Designing a Minibinder Against a Burkholderiales Muramidase

How does a small protein hold a surface that is greasy in one place, charged in the next, and looped and irregular beyond that? That was the problem posed by this target, a muramidase from Burkholderiales. Muramidases cut the sugar chains of bacterial cell walls. The site joined a strand rich in aromatic and oily side chains to arginines, an acidic residue, and a loop offering mostly backbone. A binder had to satisfy all of these at once.

Target sequence: MQKAITNDKTAAGNERAFLAVIRHAEGTSAADGYSIRFGGARFSGFADHPRIATQFTDGAGRRLWTSAAGAYQFMAVSPIPGGGSTKVNTWDRIKAKLRLPDFSPASQDAAALELIREAGALADVRAGRFAEAITKVKGIWASMPGAGYAQPEKSLATLASVFKRSGGVMA

The starting binder was a minibinder of 69 residues.

Starting binder sequence: LLEEIFKYYEKRIDSPRAKEYAKSFAKSFIEKHKDDPDLKKGDDGPLVQEFTNIMKLFANNRFYVEDEQ

In silico complex, binder last:
């Protein structure tokens, strides 16, 4: 029986390929995908998360907000009218944990990998255990596996094809 | 169409609180747009895409409710 073999080049390649899978599932694969805010609008500059909250309302007239931005749609504490802020702080936490200097593509990639590691999936990614990795991160990126309504292009099989096409090596 | 999309994402929302917000949003959105001709454009129509994107926010827990206090 052939052992699963992991080396630094394969593991690094798998990390990049898995990040590409997440970007595909999130709809941020375009060349400027690191500059996408929720709803498709773009921001400029990578000095920090843009911290722009987009409002929507429910049927009871309650005001809801999302600050999701970047290739992995990170939430960050963002001002809202009336002097308050959103309280969802995923980006702020990871930025502090890793001491990230900015919101550049490299910093966004590093933050996404840390979320994968915290979910217990990084070893699976590096080893090419794709289905296991997907299962562990779907609570963070619910677009996976195949979470979109009537979107077969985001099925587990299609995401696995993206992984391989992006240079990933399956276990 | 929109009702099918709502039911699909509702099953994928773990939090009872998030399910409540998603249901409230969906009910209002569907009623507001029930006769909108953009619904005939199917999954690619901008109205359906807007609805789907917001359902994904609830499923991904990417929302903050402004303080109800």
């Amino acid at each position: 029986m052939q052992k699963a073999i992991t080396n630094d080049k394969t593991a690094a390649g798998n990390e990049r390929a898995f990040l590409a899978v997440i970007r595909h599932a999130e709809g941020t694969s375009a060349a400027d995908g690191y500059s996408i805010r929720f709803g498709g609008a773009r921001f400029s500059g990578f000095a920090d998360h843009p911290r722009i909250a987009t409002q929507f309302t429910d049927g009871a007239g309650r005001r809801l907000w999302t600050s999701a931005a970047g290739a992995y749609q990170f939430m960050a504490v963002s001002p809202i009218p009336g002097g308050g802020s959103t309280k969802v702080n995923t980006w702020d936490r990871i930025k502090a944990k890793l001491r990230l200097p900015d919101f550049s593509p490299a910093s966004q990639d590093a933050a996404a990998l840390e979320l994968i590691r915290e979910a217990g999936a990084l070893a699976d990614v590096r080893a090419g255990r794709f289905a296991e990795a997907i299962t562990k991160v779907k609570g963070i990126w619910a677009s996976m596996p195949g979470a979109g309504y009537a979107q077969p292009e985001k099925s587990l099989a299609t995401l696995a094809s993206v992984f391989k096409r992006s240079g990933g090596v399956m276990a | 169409l929109l009702e099918e999309i709502f039911k699909y994402y509702e099953k994928r929302i773990d939090s009872p609180r998030a399910k409540e917000y998603a249901k409230s949003f969906a009910k209002s959105f569907i009623e507001k747009h029930k006769d909108d001709p953009d619904l005939k454009k199917g999954d690619d129509g901008p109205l359906v895409q807007e609805f789907t994107n917001i359902m994904k926010l609830f499923a991904n827990n990417r929302f903050y409710v402004e303080d109800e206090q």

Everything here, structures and rankings alike, was computed by a model judging predicted interfaces; nothing was measured in a laboratory.

In the starting model, binder Leu57, Phe58 and Phe63 covered target Phe56 and its neighbors, including Phe38, Leu64 and Thr66. Binder Arg62 paired with target Glu26, and binder Glu66 with target Arg63. Binder helix 1 lay near target Tyr149. Each variant below was compared with the baseline, meaning the best-ranked design at that point.

1. The first variant carried the mutation Y8A, in helix 1. It ranked about level with the baseline as a predicted binder, so the baseline stayed. Tyr8 had hydrogen-bonded through its side chain to the backbone of target Gly146 and rested against target Gly148 and Tyr149. Ala8 kept no steady contact. Binder Arg12, however, gained a side-chain hydrogen bond to the backbone of target Ala142, which may have offset the loss.

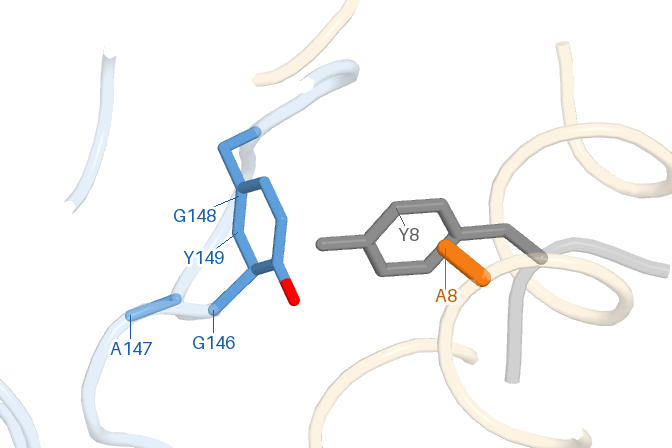
Close-up of Y8A near target Gly146, Ala147, Gly148 and Tyr149, with the old side chain gray, the new one orange and the target's residues blue. Here and below, any dashes link polar atoms that lie close in one sampled model; the text goes by what most predictions agree on, which may be fewer bonds.

2. Next came H33Y, at the far end of helix 2. This variant matched the baseline closely in predicted binding, and the baseline was kept. Neither His33 nor Tyr33 had a steady contact with the target. An exchange of one ring for another, away from the interface, probably had little to act on.

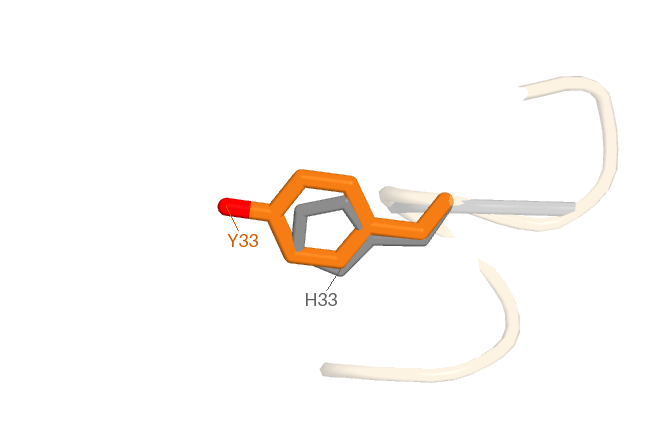
Close-up of H33Y, with the old binder laid onto the new pose and no target residue close enough to be drawn.

3. This variant combined L1W, at the start of the chain, with R62L, in the loop after helix 4. It was a poorer predicted binder than the baseline and was set aside. Residue 1 made only slight contact with target Tyr149 before and after. Arg62 had formed a salt bridge with target Glu26 and lain against target Gln73 and Met75; Leu62 kept Met75 and the backbone hydrogen bond to target Thr66, but lost the rest. Leucine has no charge to offer Glu26, a likely handicap, though the pair was not separated.

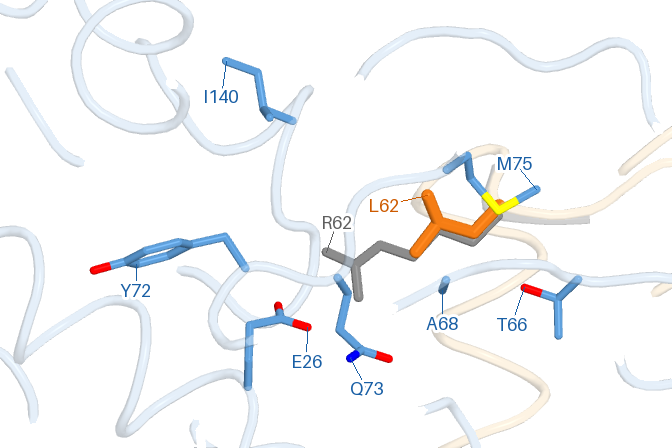
Close-up of R62L, with target Glu26, Thr66, Gln73, Met75 and others drawn.

4. Here the single mutation was L1M. The variant ranked higher than the baseline in the predictions and became the new baseline. Leu1 had only grazed target Tyr149, and Met1 made no steady contact at all. The contacts therefore do not explain the gain, and its cause stays open.

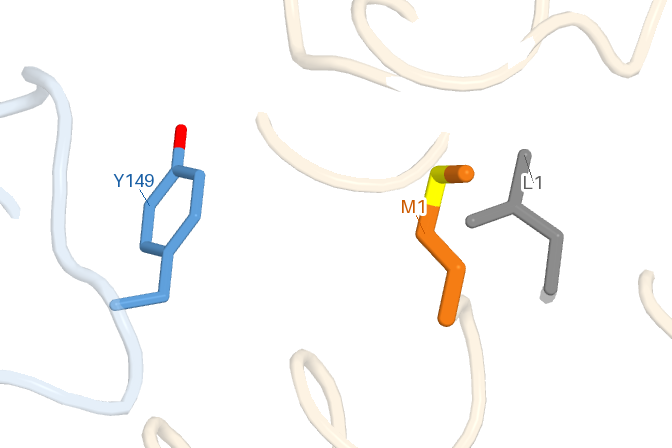
Close-up of L1M, with target Tyr149 drawn.

5. On that new baseline, F58N changed a residue of helix 4. The variant ranked far lower as a predicted binder, and the baseline held. Phe58 had pressed its ring against target Phe56 and Leu64. For Asn58 the model gave no placement it could stand behind, so no new contacts can be described. A small polar side chain is a poor substitute for an aromatic ring beside two oily residues, which probably contributed.

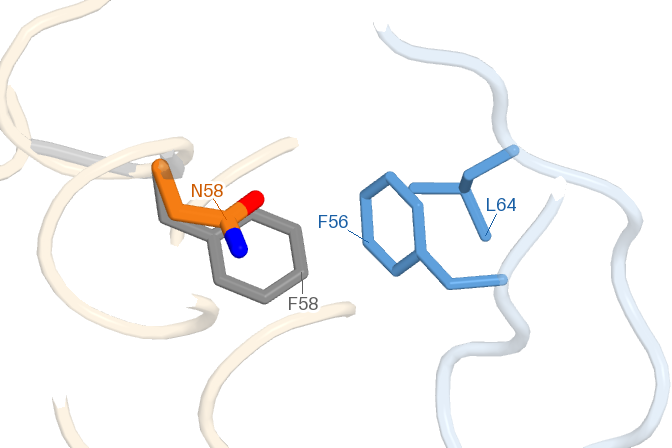
Close-up of F58N, with the variant laid onto the earlier design's pose and target Phe56 and Leu64 drawn.

6. One residue earlier in helix 4, the mutation was L57E. It made a far poorer predicted binder, and the baseline was unchanged. Leu57 had touched target Phe38, Phe56 and Thr66; Glu57 kept only Phe38. Over in helix 2, binder Ser24 and Phe25 also lost their hydrogen bonds to the backbone of target Asp58. Placing a negative charge among oily side chains likely carried a heavy cost.

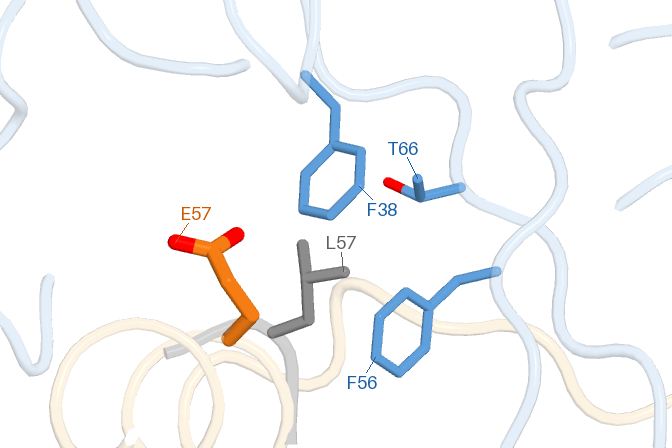
Close-up of L57E, with target Phe38, Phe56 and Thr66 drawn.

7. Two mutations arrived together: F25M in helix 2 and R62M in the loop. The variant ranked far below the baseline in predicted binding and was not carried forward. Phe25 had sat against target Asp58, with a hydrogen bond between the two backbones. Arg62 had its salt bridge to target Glu26 and its contacts with target Thr66, Gln73 and Met75. The new pose was too uncertain to read. Methionine cannot replace arginine's charge, which may have mattered, but the share owed to each mutation is unknown.

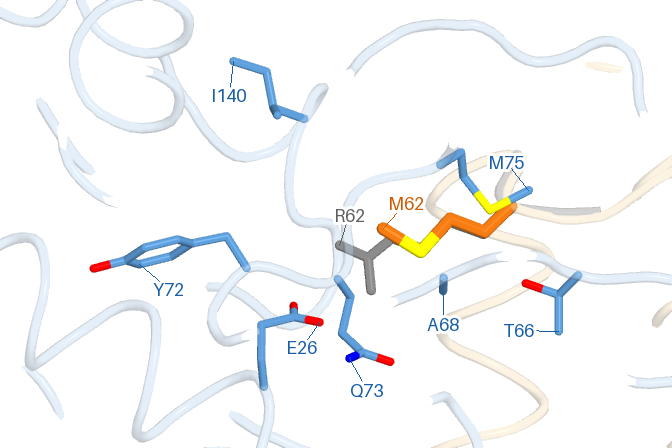
Close-up of R62M, with target Glu26, Thr66, Gln73, Met75 and others drawn.

8. Position 8 returned with Y8W. As a predicted binder, the variant stood about even with the baseline, which remained in place. Tyr8 now touched only target Tyr149. Trp8 lay against both Gly148 and Tyr149 of the target, and its side chain hydrogen-bonded to their backbones. Those extra contacts brought no clear predicted benefit, and the model gives no plain reason why.

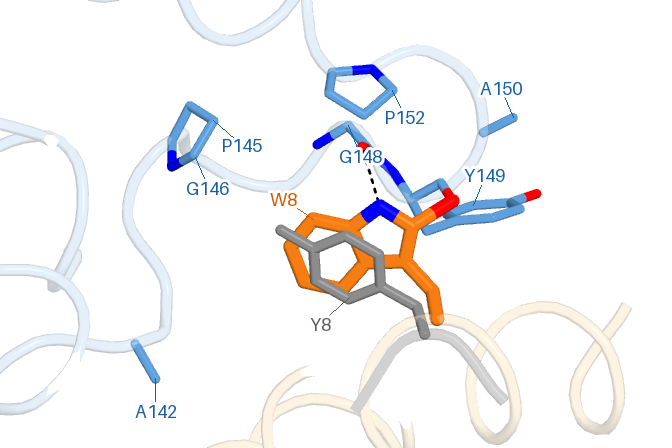
Close-up of Y8W, with target Gly146, Gly148, Tyr149 and others drawn.

9. This variant paired Y21R, in helix 2, with R62D, in the loop. It ranked far lower than the baseline in the modelled comparison and was dropped. Tyr21 had rested on target Arg62 and Leu64, while binder Arg62 had bridged to target Glu26. No reliable pose came back for the variant. Both mutations put like charges near each other, arginine by target Arg62 and aspartate by target Glu26, so repulsion is a fair suspicion. Which one did more harm cannot be told.

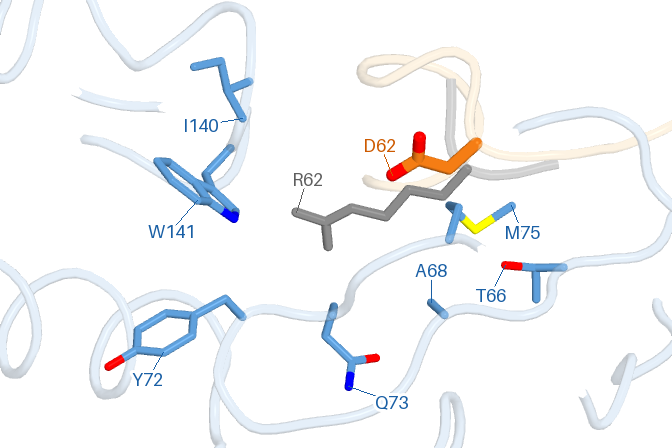
Close-up of R62D, with target Thr66, Gln73, Met75, Ile140 and others drawn.

10. D43E lengthened an acidic side chain in a binder loop. The predicted ranking hardly moved, and the baseline stayed. Both Asp43 and Glu43 lay against target Tyr149. Elsewhere, binder Ser24 shifted its hydrogen bond from the backbone of target Asp58 to the side chain, Phe25 lost its backbone bond there, and Phe63 lost target Phe56. Keeping the same charge and the same neighbor may be why the net effect was small.

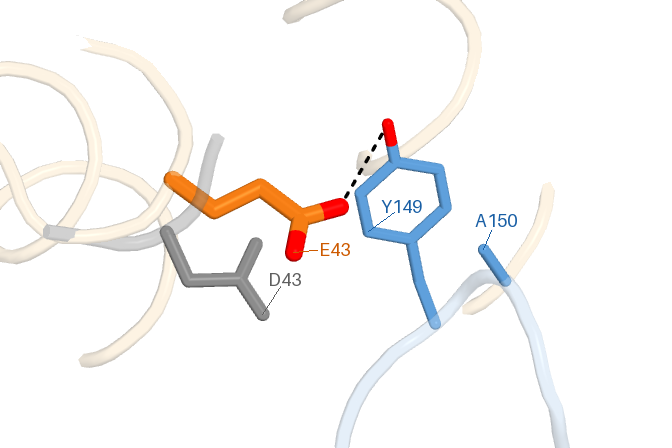
Close-up of D43E, with the old binder laid onto the new pose and target Tyr149 and Ala150 drawn.

11. In the loop near the binder's end, the mutation was E66F. The result was a poorer predicted binder, and the baseline was retained. Glu66 had formed a salt bridge with target Arg63 and a hydrogen bond to target Trp65. Phe66 kept the backbone pairing with Arg63 and the contact with Ile80, and added contact with Trp65. Binder Tyr64 picked up new contacts too, including a hydrogen bond to target Asn89. These gains apparently did not repay the lost charge pairing.

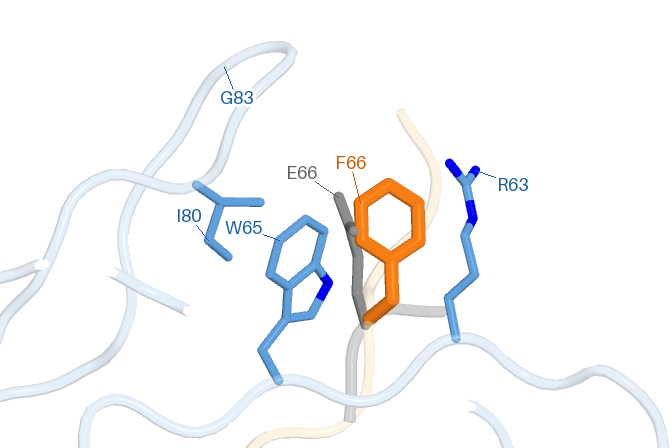
Close-up of E66F, with target Arg63, Trp65, Ile80 and Gly83 drawn.

12. L57I and F63E were made together, one in helix 4 and the other in the loop after it. The variant ranked far below the baseline as a predicted binder, which stayed as it was. Leu57 had covered target Phe38, Phe56 and Thr66, and Phe63 had covered target Phe56 and Leu64. The model could not settle a pose for the pair. Glutamate's charge suits those oily neighbors badly and is the likelier problem, but this variant alone cannot prove it.

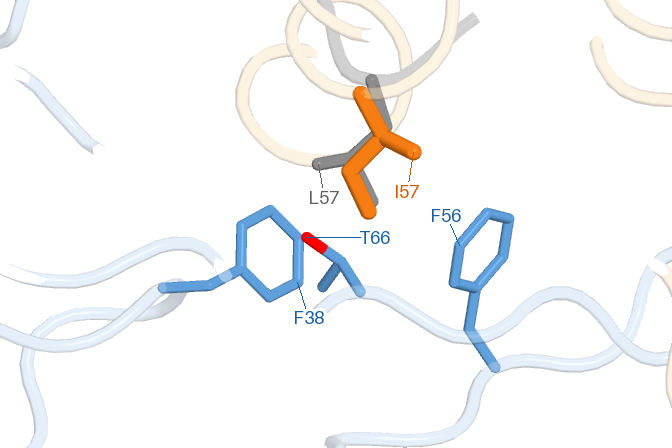
Close-up of L57I, with target Phe38, Phe56 and Thr66 drawn.

13. Y8A came back, this time alongside R62K. The variant was a better predicted binder than the baseline and took its place. Ala8 again had no steady contact. Lys62 gave up the salt bridge with target Glu26 but kept the backbone bond to Thr66, and its side chain hydrogen-bonded to the backbones of target Tyr72, Gln73 and Ile140. Y8A alone had made little difference on the starting design, which hints that lysine mattered more; R62K was never tried alone.

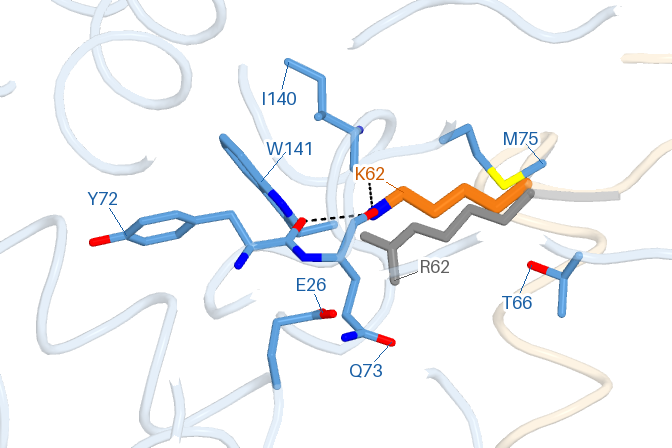
Close-up of R62K, with target Glu26, Thr66, Tyr72, Gln73, Ile140 and others drawn.

14. N53D swapped an amide for an acid in helix 4. This variant and the baseline came out about equal in predicted binding, so nothing was carried forward. Asn53 and Asp53 both lay against target Phe38. The two side chains are nearly the same size, which fits a contact that survived the added charge.

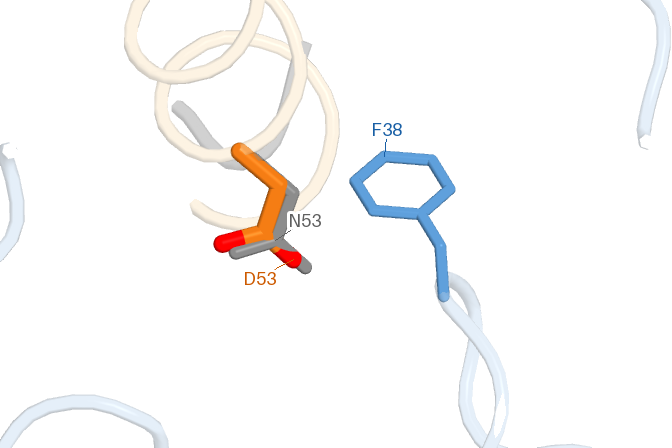
Close-up of N53D, with target Phe38 drawn.

15. At the end of helix 4, the mutation was N60S. The variant ranked higher in the predictions and became the baseline. Asn60 had touched target Trp141 and Ala142 and hydrogen-bonded to the backbone of Ala142. Ser60 made only light contact with target Gly139, Ile140 and Ala142, and binder Lys62 lost its bond to Gln73. On contacts alone this should not have helped, so the reason remains unexplained.

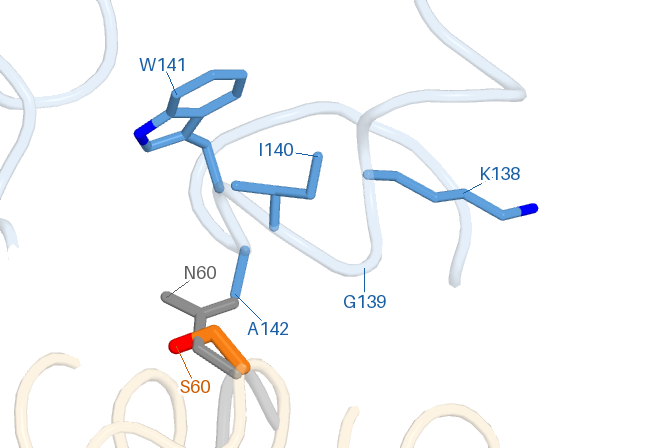
Close-up of N60S, with target Gly139, Ile140, Trp141, Ala142 and others drawn.

16. F63W exchanged one aromatic side chain for a larger one. It ranked about the same as the baseline in predicted binding, and the baseline stood. Phe63 had touched target Phe56 and Leu64; Trp63 kept only Leu64. Binder Phe25 reached Phe56 instead, while binder Glu66 lost its contacts with target Arg63 and Trp65. The retained aromatic character may have helped to limit the damage.

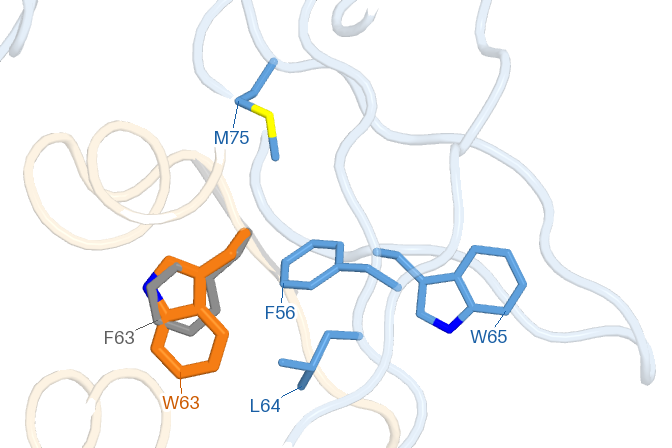
Close-up of F63W, with target Phe56, Leu64, Trp65 and Met75 drawn.

The best design overall was therefore the variant from paragraph 15, carrying L1M, Y8A, R62K and N60S. It was a far better predicted binder than the start, with a confidently modelled interface.

Final binder sequence: MLEEIFKAYEKRIDSPRAKEYAKSFAKSFIEKHKDDPDLKKGDDGPLVQEFTNIMKLFASNKFYVEDEQ

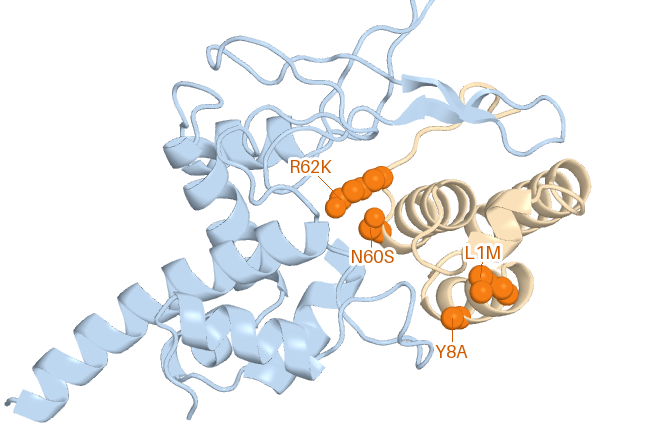
The whole final complex, target pale blue and binder pale orange, with the side chains that differ from the start shown as orange spheres.

What, then, do the predictions say this target wants? They favor an oily core on helix 4. Leu57 and Phe58 face target Phe38, Phe56 and Leu64, and a polar or charged replacement at either was costly. Position 63 seems to want an aromatic ring: tryptophan held level, while glutamate appeared only in a failing pair.

Around that core, charge matters. At position 62 the predictions favor a positive side chain. Lysine appeared in a gain, while leucine, methionine and aspartate each appeared in a loss, though always with a second mutation. At position 66 they favor glutamate over phenylalanine, beside target Arg63.

Other positions looked forgiving. Position 8 accepted tyrosine, tryptophan or alanine, and 43 and 53 accepted small changes near target Tyr149 and Phe38. Position 33 lay clear of the target. Methionine at 1 and serine at 60 are favored without a contact-based reason, and positions 21 and 25 were changed only alongside 62, so their needs remain unsettled. Above all, the predictions advise against putting polar or charged groups into the oily core, or negative charge beside target Glu26.